# Mutating a minibinder against a Solirubrobacterales deaminase-reductase domain protein

The target was a bacterial bifunctional deaminase-reductase C-terminal domain-containing protein from Solirubrobacterales.

Target sequence: MPPDRDRVRADDHRLPADRGRLLALARPGARPRAHRADPPTVLSDDRLTPLDAAAAPRPARDVVGALRLDEPVGDRPRVAAAMIVSADGRAQLTDRSVGLGNAADRALLRELRTGADAVLAGTRTLHAERYATLLDDDQREHRLAHGRAPHPVVVTVSRRLDVPVAEIPLFDEAGVPIVVATEEQTATLEGCDADVEVARFTPGTLDFPGVLAHLADAHGVRGVSCEGGPGLLRQLIAQECLDDLLVTVAPKLVAGETLTMLTGDRFGDTGIDLALADVHRAGDHLFLHYTREHP

Starting binder: MIRARAYIVNKSEEEIEEFLKRVEEKYGIEIEYKMREFDEGLSDYIDVKMEIDTDVPPEELEQELSKLGDVYIEDEEEEN

Folding the sequences together gives this model.
């Protein structure tokens, strides 16, 4: 039985009136409904539903488990990123962003590192944050008990292979696998006790689909946790390599000319639409889970 | 001696130098600095190391320097 197909608004992906200024970019007019009916939702698009205060709290491990970081997306690893912002949309890349988190946010980051085969971070993030040992003994034991290597592969990208390894303690951590994807063809990284691989791409070809393919093929990586920064995250999104975005919203107003969650060029005229998969609260913090598609 | 460090994106070395000169003029101080460019993903950042011999309180100087970007005073280099 065919549904009514005559005036299905067919020109582009239609978004209903989105949530105000946070999610909605200017959404012009009518859009045909998908197929037979809109997907079933718990909520009406034009009504406001409060958070369910009666729902039981979940540990961060269960929240991260729902991301399915052991299940690739087609031929590439699944990629999740977690970011924190103030209520007015500011993010920090240094120790000051620690003042935005709470115990639940720290637990979420801990569980992402425990459950991912790889951790991706920009060189500035590794440098500024003085990245060191990512996991404690309990996390490594948990990984081993679940058939994972004791350390996730740490992945970064440096087109010129210009990484300040002497100032990043992680590069001195024996037994830690690190992949540096680069277009440099001959230089090496020296003075590293970590198990460093220089993954060389033909000049002009280094991109995140290629990095992800390398991680899958050479390291058996099924899931990646991206820890930022804002520029790297923008690049992942622009290259359609981000599957899950976790946004912690801290109950703080920061103002000023500080960093935002994403930096770089605007995403076209309408931005990139997301689907809300879940929402959690811990104290006055909100924890938003967005996907590119409804789960 | 106050040692400060910044990891700056979206500014050139000339822009950083002009900013530091304005801070020097505002406080009547001299800022010794070194800068080096590094990669960040598929882009770049500038590592700025600063040494400042001054009586200006560290918190006030940090607040002013933060107009440049993410700046902090390095613990191992503070006078305590």
């Amino acid at each position: 039985m065919p549904p009514d197909r005559d005036r299905v608004r067919a020109d582009d992906h239609r978004l209903p009136a989105d949530r105000g200024r946070l999610l909605a970019l200017a959404r012009p007019g009518a859009r045909p409904r998908a197929h037979r009916a809109d997907p079933p939702t718990v909520l009406s698009d034009d009504r406001l539903t409060p958070l369910d205060a009666a729902a039981a709290p979940r540990p961060a491990r269960d929240v991260v488990g729902a991301l399915r970081l052991d299940e690739p997306v087609g031929d590439r690893p699944r990629v999740a990123a977690a970011m924190i912002v103030s209520a007015d949309g500011r993010a920090q890349l240094t120790d000051r962003s620690v003042g935005l988190g709470n115990a639940a946010d720290r637990a979420l980051l801990r569980e992402l590192r425990t459950g991912a085969d790889a951790v991706l971070a920009g060189t500035r993030t590794l440098h500024a944050e003085r990245y060191a040992t990512l996991l404690d003994d309990d996390q490594r034991e948990h990984r081993l008990a679940h058939g994972r290597a004791p350390h996730p592969v740490v992945v970064t990208v440096s087109r010129r292979l210009d990484v300040p390894v002497a100032e990043i303690p992680l590069f001195d951590e024996a037994g830690v696998p690190i992949v540096v994807a680069t277009e440099e063809q001959t230089a090496t990284l020296e003075g590293c006790d970590a198990d460093v691989e220089v993954a060389r791409f033909t000049p002009g070809t280094l991109d995140f689909p290629g990095v992800l393919a390398h991680l899958a093929d050479a390291h058996g990586v099924r899931g990646v946790s991206c820890e930022g920064g804002p520029g790297l995250l923008r690049q992942l999104i622009a290259q359609e390599c981000l599957d899950d975005l976790l946004v912690t919203v801290a109950p703080k107003l920061v103002a000023g000319e500080t960093l935002t969650m994403l930096t770089g060029d605007r995403f076209g005229d309408t931005g990139i639409d997301l689907a809300l998969a879940d929402v959690h609260r811990a104290g006055d913090h909100l924890f938003l889970h967005y996907t590119r598609e409804h789960p | 001696m106050i040692r400060a460090r910044a990891y700056i994106v979206n500014k050139s070395e000339e822009e950083i130098e002009e900013f530091l000169k304005r801070v020097e003029e505002k406080y009547g101080i001299e800022i010794e600095y070194k800068m080096r460019e590094f990669d960040e993903g598929l882009s770049d950042y500038i590592d700025v190391k600063m040494e400042i011999d001054t009586d200006v309180p560290p918190e006030e100087l940090e607040q002013e320097l933060s107009k440049l970007g993410d700046v902090y005073i390095e613990d191992e280099e503070e006078e305590n």

All structures and binding outcomes here were computed, and none was checked by experiment.

## Strand 4 and the target's A128 patch

The first candidate carried Y72R, on the binder's fourth strand, where the tyrosine only grazed target R96, A128 and R130. According to the prediction, the mutation made the binder better at holding the target, and it became the incumbent. The arginine lay against A128, hydrogen-bonded to its backbone and formed a salt bridge with target E129. The gain probably came from engaging a patch that the tyrosine had hardly used.

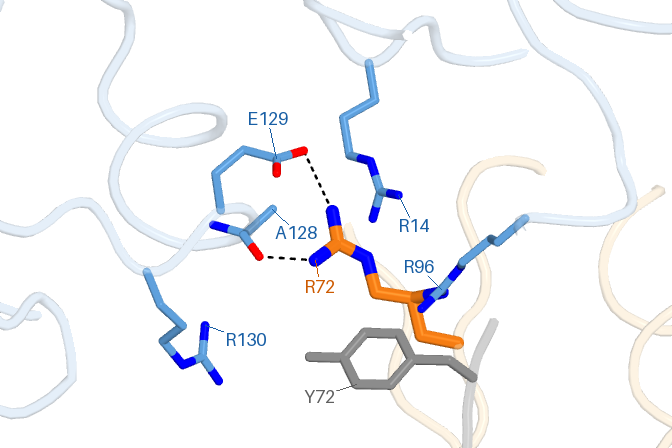
Y72R, with the old side chain in gray, the new one in orange, and target residues including R96, A128, E129 and R130 in blue. Dashes in these pictures mark polar contacts in a single prediction; the text goes by what most predictions agree on, which may be fewer bonds.

## Strand 3 and the binder's loops

The next candidate combined K11L, at a loop position with no stable target contact, and D44W, which removed a strand 3 salt bridge to target R160. Against the target, this form was predicted to perform better than the incumbent, and both mutations were kept. Neither new side chain made a lasting contact. Binder E40 gained a hydrogen bond to the backbone of target R124, while binder D39 lost one to target S158. These contacts did not explain the gain or show which mutation produced it.

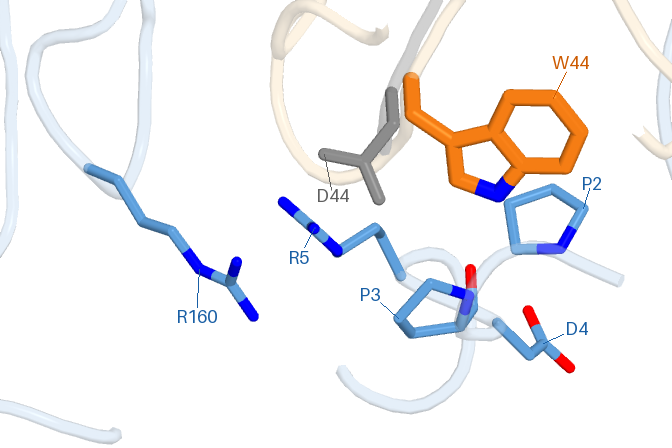
D44W, shown with target R160 and the target's P2 to R5 segment.

W44D then restored the aspartate in place of the unengaged tryptophan, together with D47Y, which replaced a strand 3 carboxylate lying near the like charge of target E167. With this pair, the binder ranked below the incumbent in predicted binding, and the candidate was dropped. D44 recovered its salt bridge, and Y47 rested against target H127 and E167, hydrogen-bonding to the latter. Both looked favorable locally. The cost may have lain elsewhere, since binder Y7 lost its hydrogen bond to target R130 and binder E40 lost its bond to the target R124 backbone.

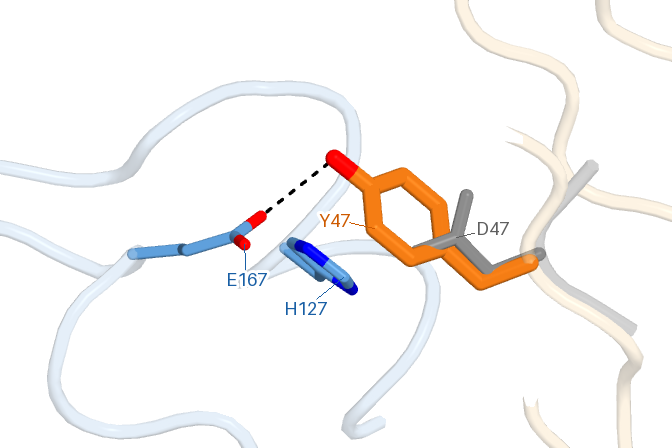
D47Y, shown with target H127 and E167.

D47Y appeared again, now with L42W. The loop leucine had touched target L206 and F208, with its backbone hydrogen-bonded to target Q235. In this binder, the pair boosted predicted binding, and both mutations were carried forward. W42 spread across target V157, L206, D207, F208 and Q235, and Y47 again engaged H127 and E167. The pose shifted, and binder G41 lost its backbone hydrogen bond to V157. The indole plausibly covered this largely nonpolar patch more fully while the tyrosine relieved charge repulsion, though this candidate could not separate the two effects.

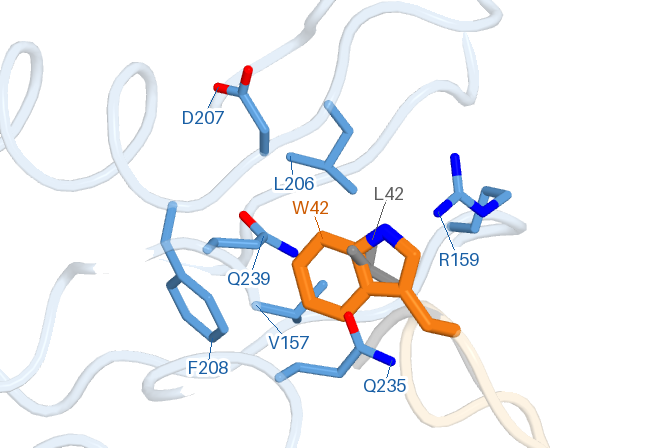
L42W, shown with target residues including V157, L206, D207, F208 and Q235.

## Strands 1 and 2 and the loop at position 11

Y7K and E37K came together. On strand 1, Y7 had lain against target R124, H127 and A128, and on strand 2, E37 had formed a salt bridge with target R160. Computationally, the double mutant bound far less favorably than the incumbent and was discarded. It could not be placed reliably, so there were no new contacts to read. Losing an aromatic contact and adding positive charge near target arginines could both have hurt.

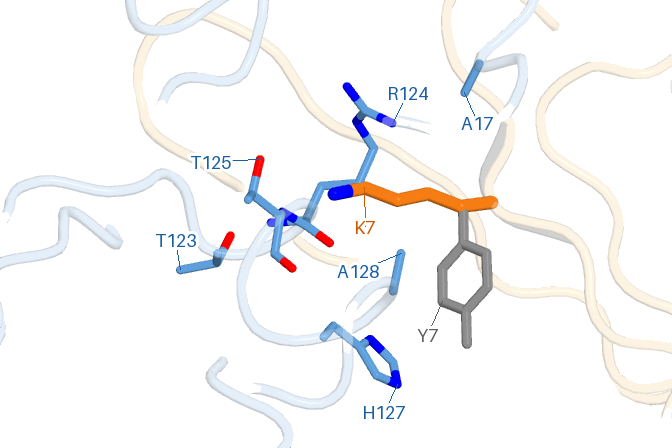
Y7K, with the variant laid onto the earlier design's pose, near target residues including R124, H127 and A128.

L11Y changed a loop leucine that had no persistent contact with the target. According to the prediction, it left the binder no better or worse at holding on, so L11 stayed. The tyrosine found no steady partner either, which suggested that this position lay outside the working interface.

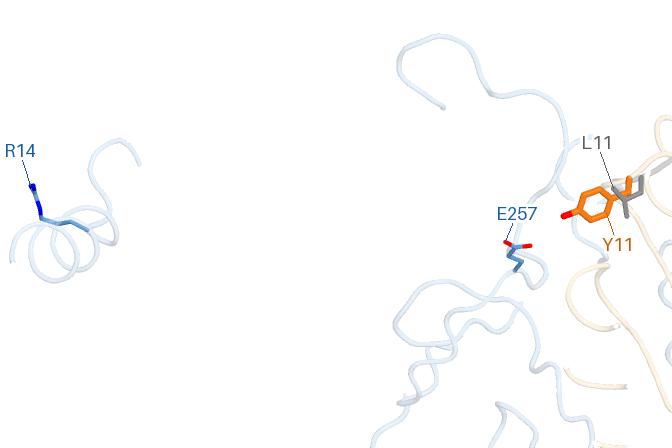
L11Y, shown with target R14 and E257.

## Side chains facing target A128, F208 and E167

R72F removed the arginine that engaged target A128 and paired with E129. The phenylalanine form was predicted to perform on a par with the incumbent, which kept R72. The ring settled against target R96 and A128 in a shifted pose, and binder D70 gained a salt bridge to R96. The E129 salt bridge thus seemed replaceable when other contacts held the same patch.

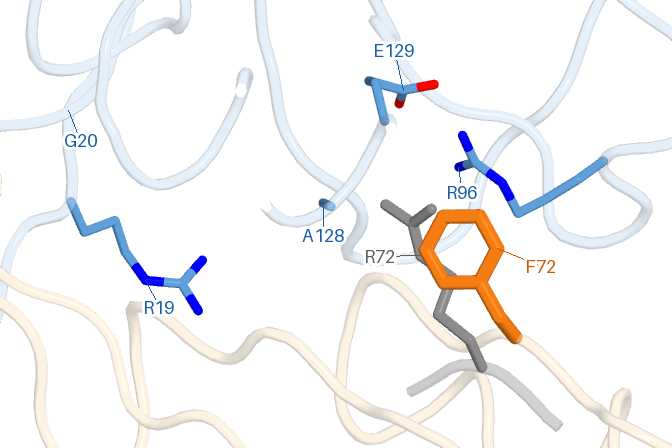
R72F, shown with target residues including R96, A128 and E129.

W42T put a small polar side chain where the indole had covered target V157, L206, D207, F208 and Q235. With this mutation, the binder was expected to rank below the incumbent, and W42 was retained. The threonine only brushed target R159 and Q235, and binder E37 lost its salt bridge to target R160. As a single mutation, it supported the idea that this patch rewarded a large nonpolar surface.

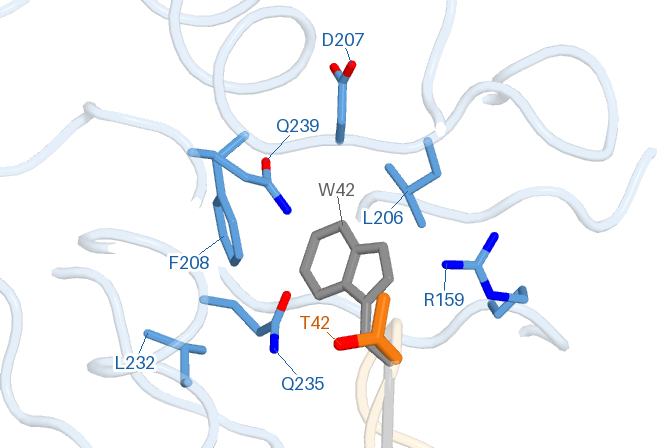
W42T, shown with target residues including R159, L206, F208 and Q235.

Y47F took the hydroxyl off the tyrosine that touched target H127 and hydrogen-bonded to E167. In this binder, the mutation reduced modelled binding and was not kept. F47 stayed against H127 but no longer engaged E167, the pose moved, and binder Y45 lost its hydrogen bond to H127. The hydroxyl probably helped to hold strand 3 in position through E167.

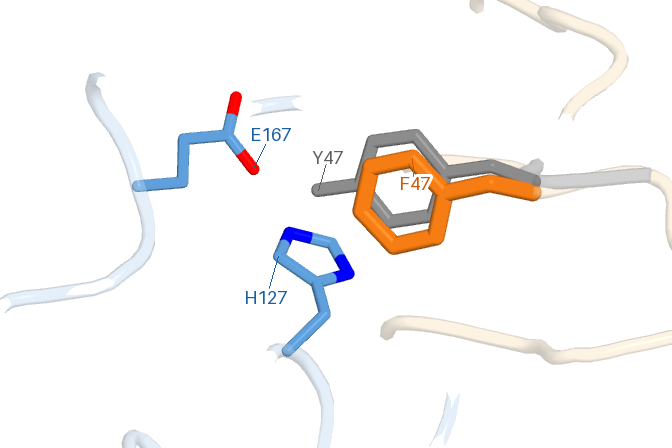
Y47F, shown with target H127 and E167.

Y7F made the same chemical change on strand 1, at the ring lying against target R124, H127 and A128. Computationally, this binder bound more favorably than the incumbent and replaced it. F7 kept the same partners, and some contacts elsewhere were lost, so the contacts offered no clear explanation. However, Y7 had already lost its hydrogen bond to target R130 when L42W and D47Y came in. Removing a hydroxyl with no target partner may have lowered the cost of excluding water.

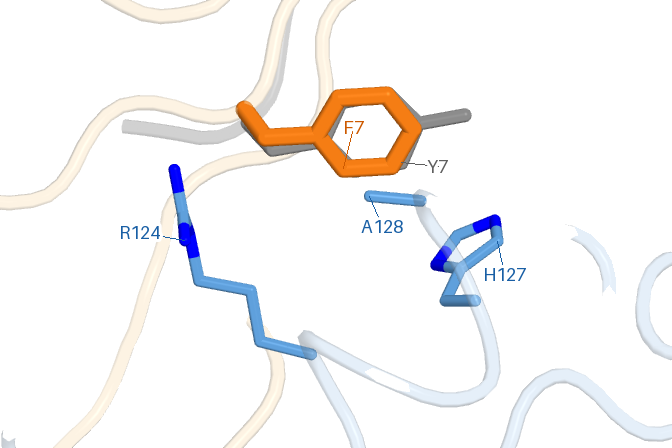
Y7F, shown with target R124, H127 and A128.

## Strand 4 and the segment following W42

D70Y was paired with the reversion R72Y. Binder D70 had only skimmed target T94, R96 and A128, whereas R72 lay against R96 and A128, bonded to the A128 backbone and paired with target E129. This form was predicted to perform worse than the incumbent and was set aside. Y70 reached target Q92 and A128, but Y72 made only glancing contact, and binder R5 lost its hydrogen bond to the A128 backbone. The result fitted the earlier preference for arginine over tyrosine at 72, although D70Y may have contributed.

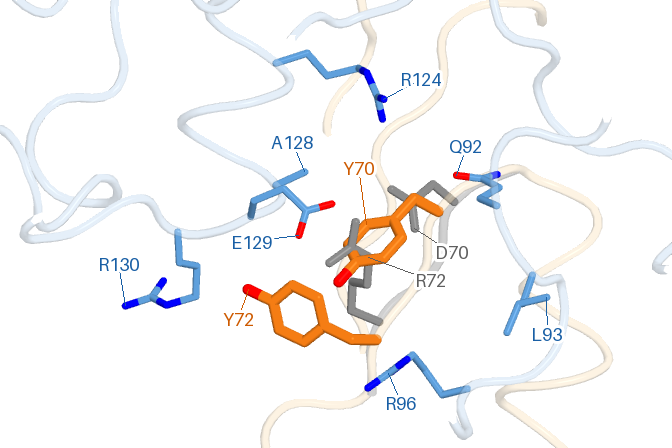
R72Y and D70Y, shown with target residues including Q92, R96, A128, E129 and R130.

S43E altered a loop serine that had no regular target partner. With the glutamate, the binder ranked alongside the incumbent in predicted binding, and the serine stayed. E43 touched target G231, and binder F38 picked up target H127. The new carboxylate formed no salt bridge, and the extra packing apparently added little.

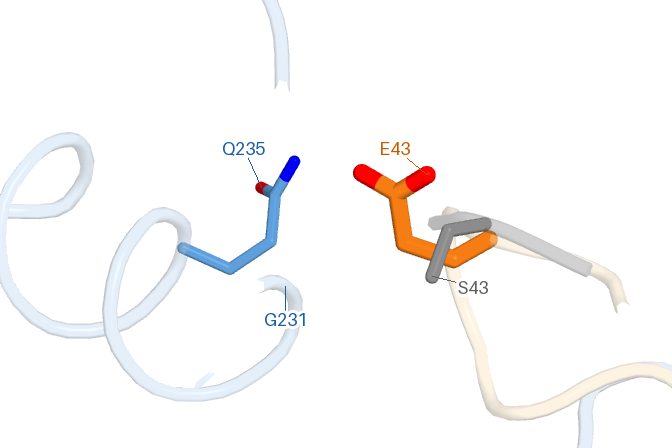
S43E, shown with target G231 and Q235.

Y45D came with R72W. On strand 3, Y45 had leaned on target R124 and hydrogen-bonded to H127, while R72 held the patch around target A128 and E129. The pair sharply reduced predicted binding and was rejected. No trustworthy pose emerged. Trading the Y45 ring for a short carboxylate may have undermined the packing on the target helix, but the bulky tryptophan could also have been responsible.

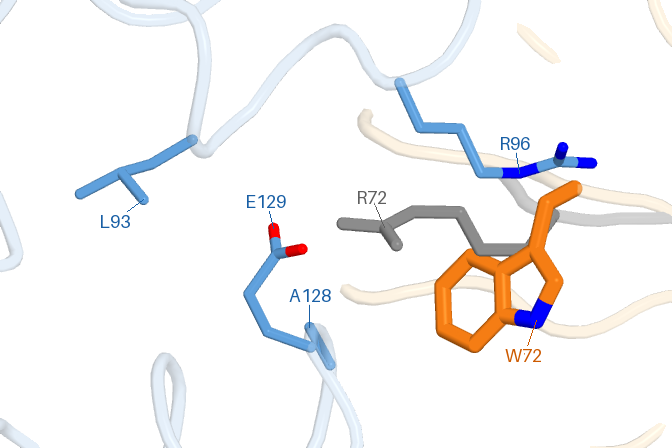
R72W, with the variant laid onto the earlier design's pose, near target L93, R96, A128 and E129.

D70L and R72F made both strand 4 positions nonpolar, replacing the aspartate that skimmed target R96 and the arginine paired with target E129. Computationally, this binder bound much less favorably than the incumbent, and neither mutation was kept. The pose shifted, neither new side chain held a steady contact, and binder R5 let go of target A128 and R130. R72F alone had been tolerated in an earlier incumbent, where D70 could pair with R96. Leucine could not supply that bridge, which may explain the difference, though D70L was never tested alone.

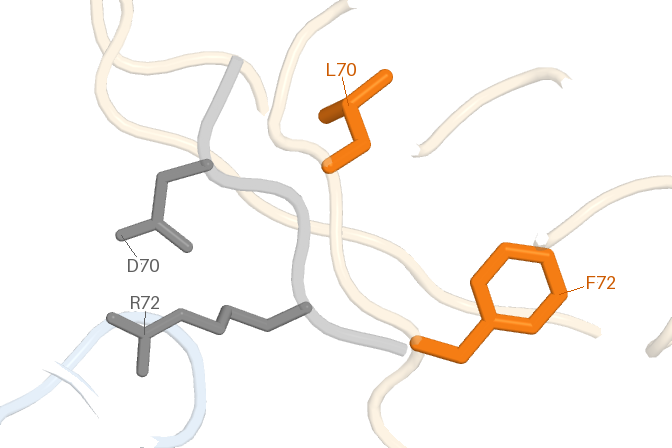
R72F and D70L, with the old binder laid onto the new pose and no target residue close enough to be drawn.

## The interface as a whole

The best design was the Y7F candidate, which also carried K11L, L42W, D44W, D47Y and Y72R. Its predicted binding was far better than that of the starting binder, and its interface was modelled with confidence.

Final binder: MIRARAFIVNLSEEEIEEFLKRVEEKYGIEIEYKMREFDEGWSWYIYVKMEIDTDVPPEELEQELSKLGDVRIEDEEEEN

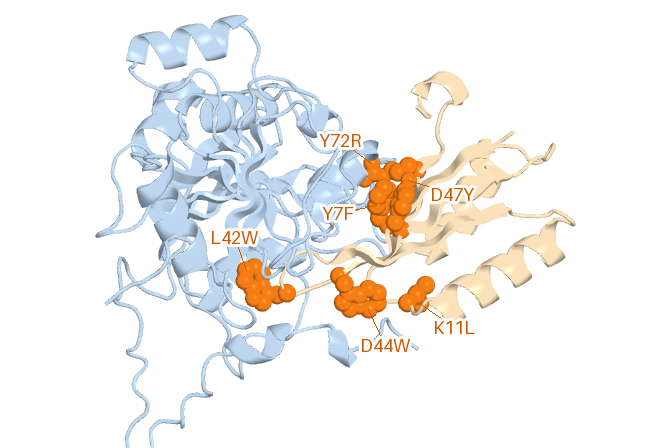
The final complex, with the target in pale blue, the binder in pale orange and the side chains that differ from the start as orange spheres.

The predictions favored aromatic side chains matched to their surroundings. Binder position 42 did best with a broad tryptophan over target V157, L206 and F208. Position 7 preferred phenylalanine against target R124, H127 and A128, whereas position 47 preferred tyrosine, whose hydroxyl could reach target E167. At 72, arginine suited target A128 and E129, and phenylalanine matched it only with D70 present. Binder Y45 sat against target R124 and H127, and the salt bridges from binder D39, K49 and E62 to target R160, E167 and R96 completed the main contacts, though none of these was tested in isolation. Binder L11 and W44 arrived together in an improved candidate but had no clear interface role.

The predictions disfavored shrinking binder residue 42 to threonine, removing the hydroxyl at 47, and replacing both charged residues at 70 and 72. They also strongly disfavored the double mutants that put a charge in place of the ring at 7 or 45.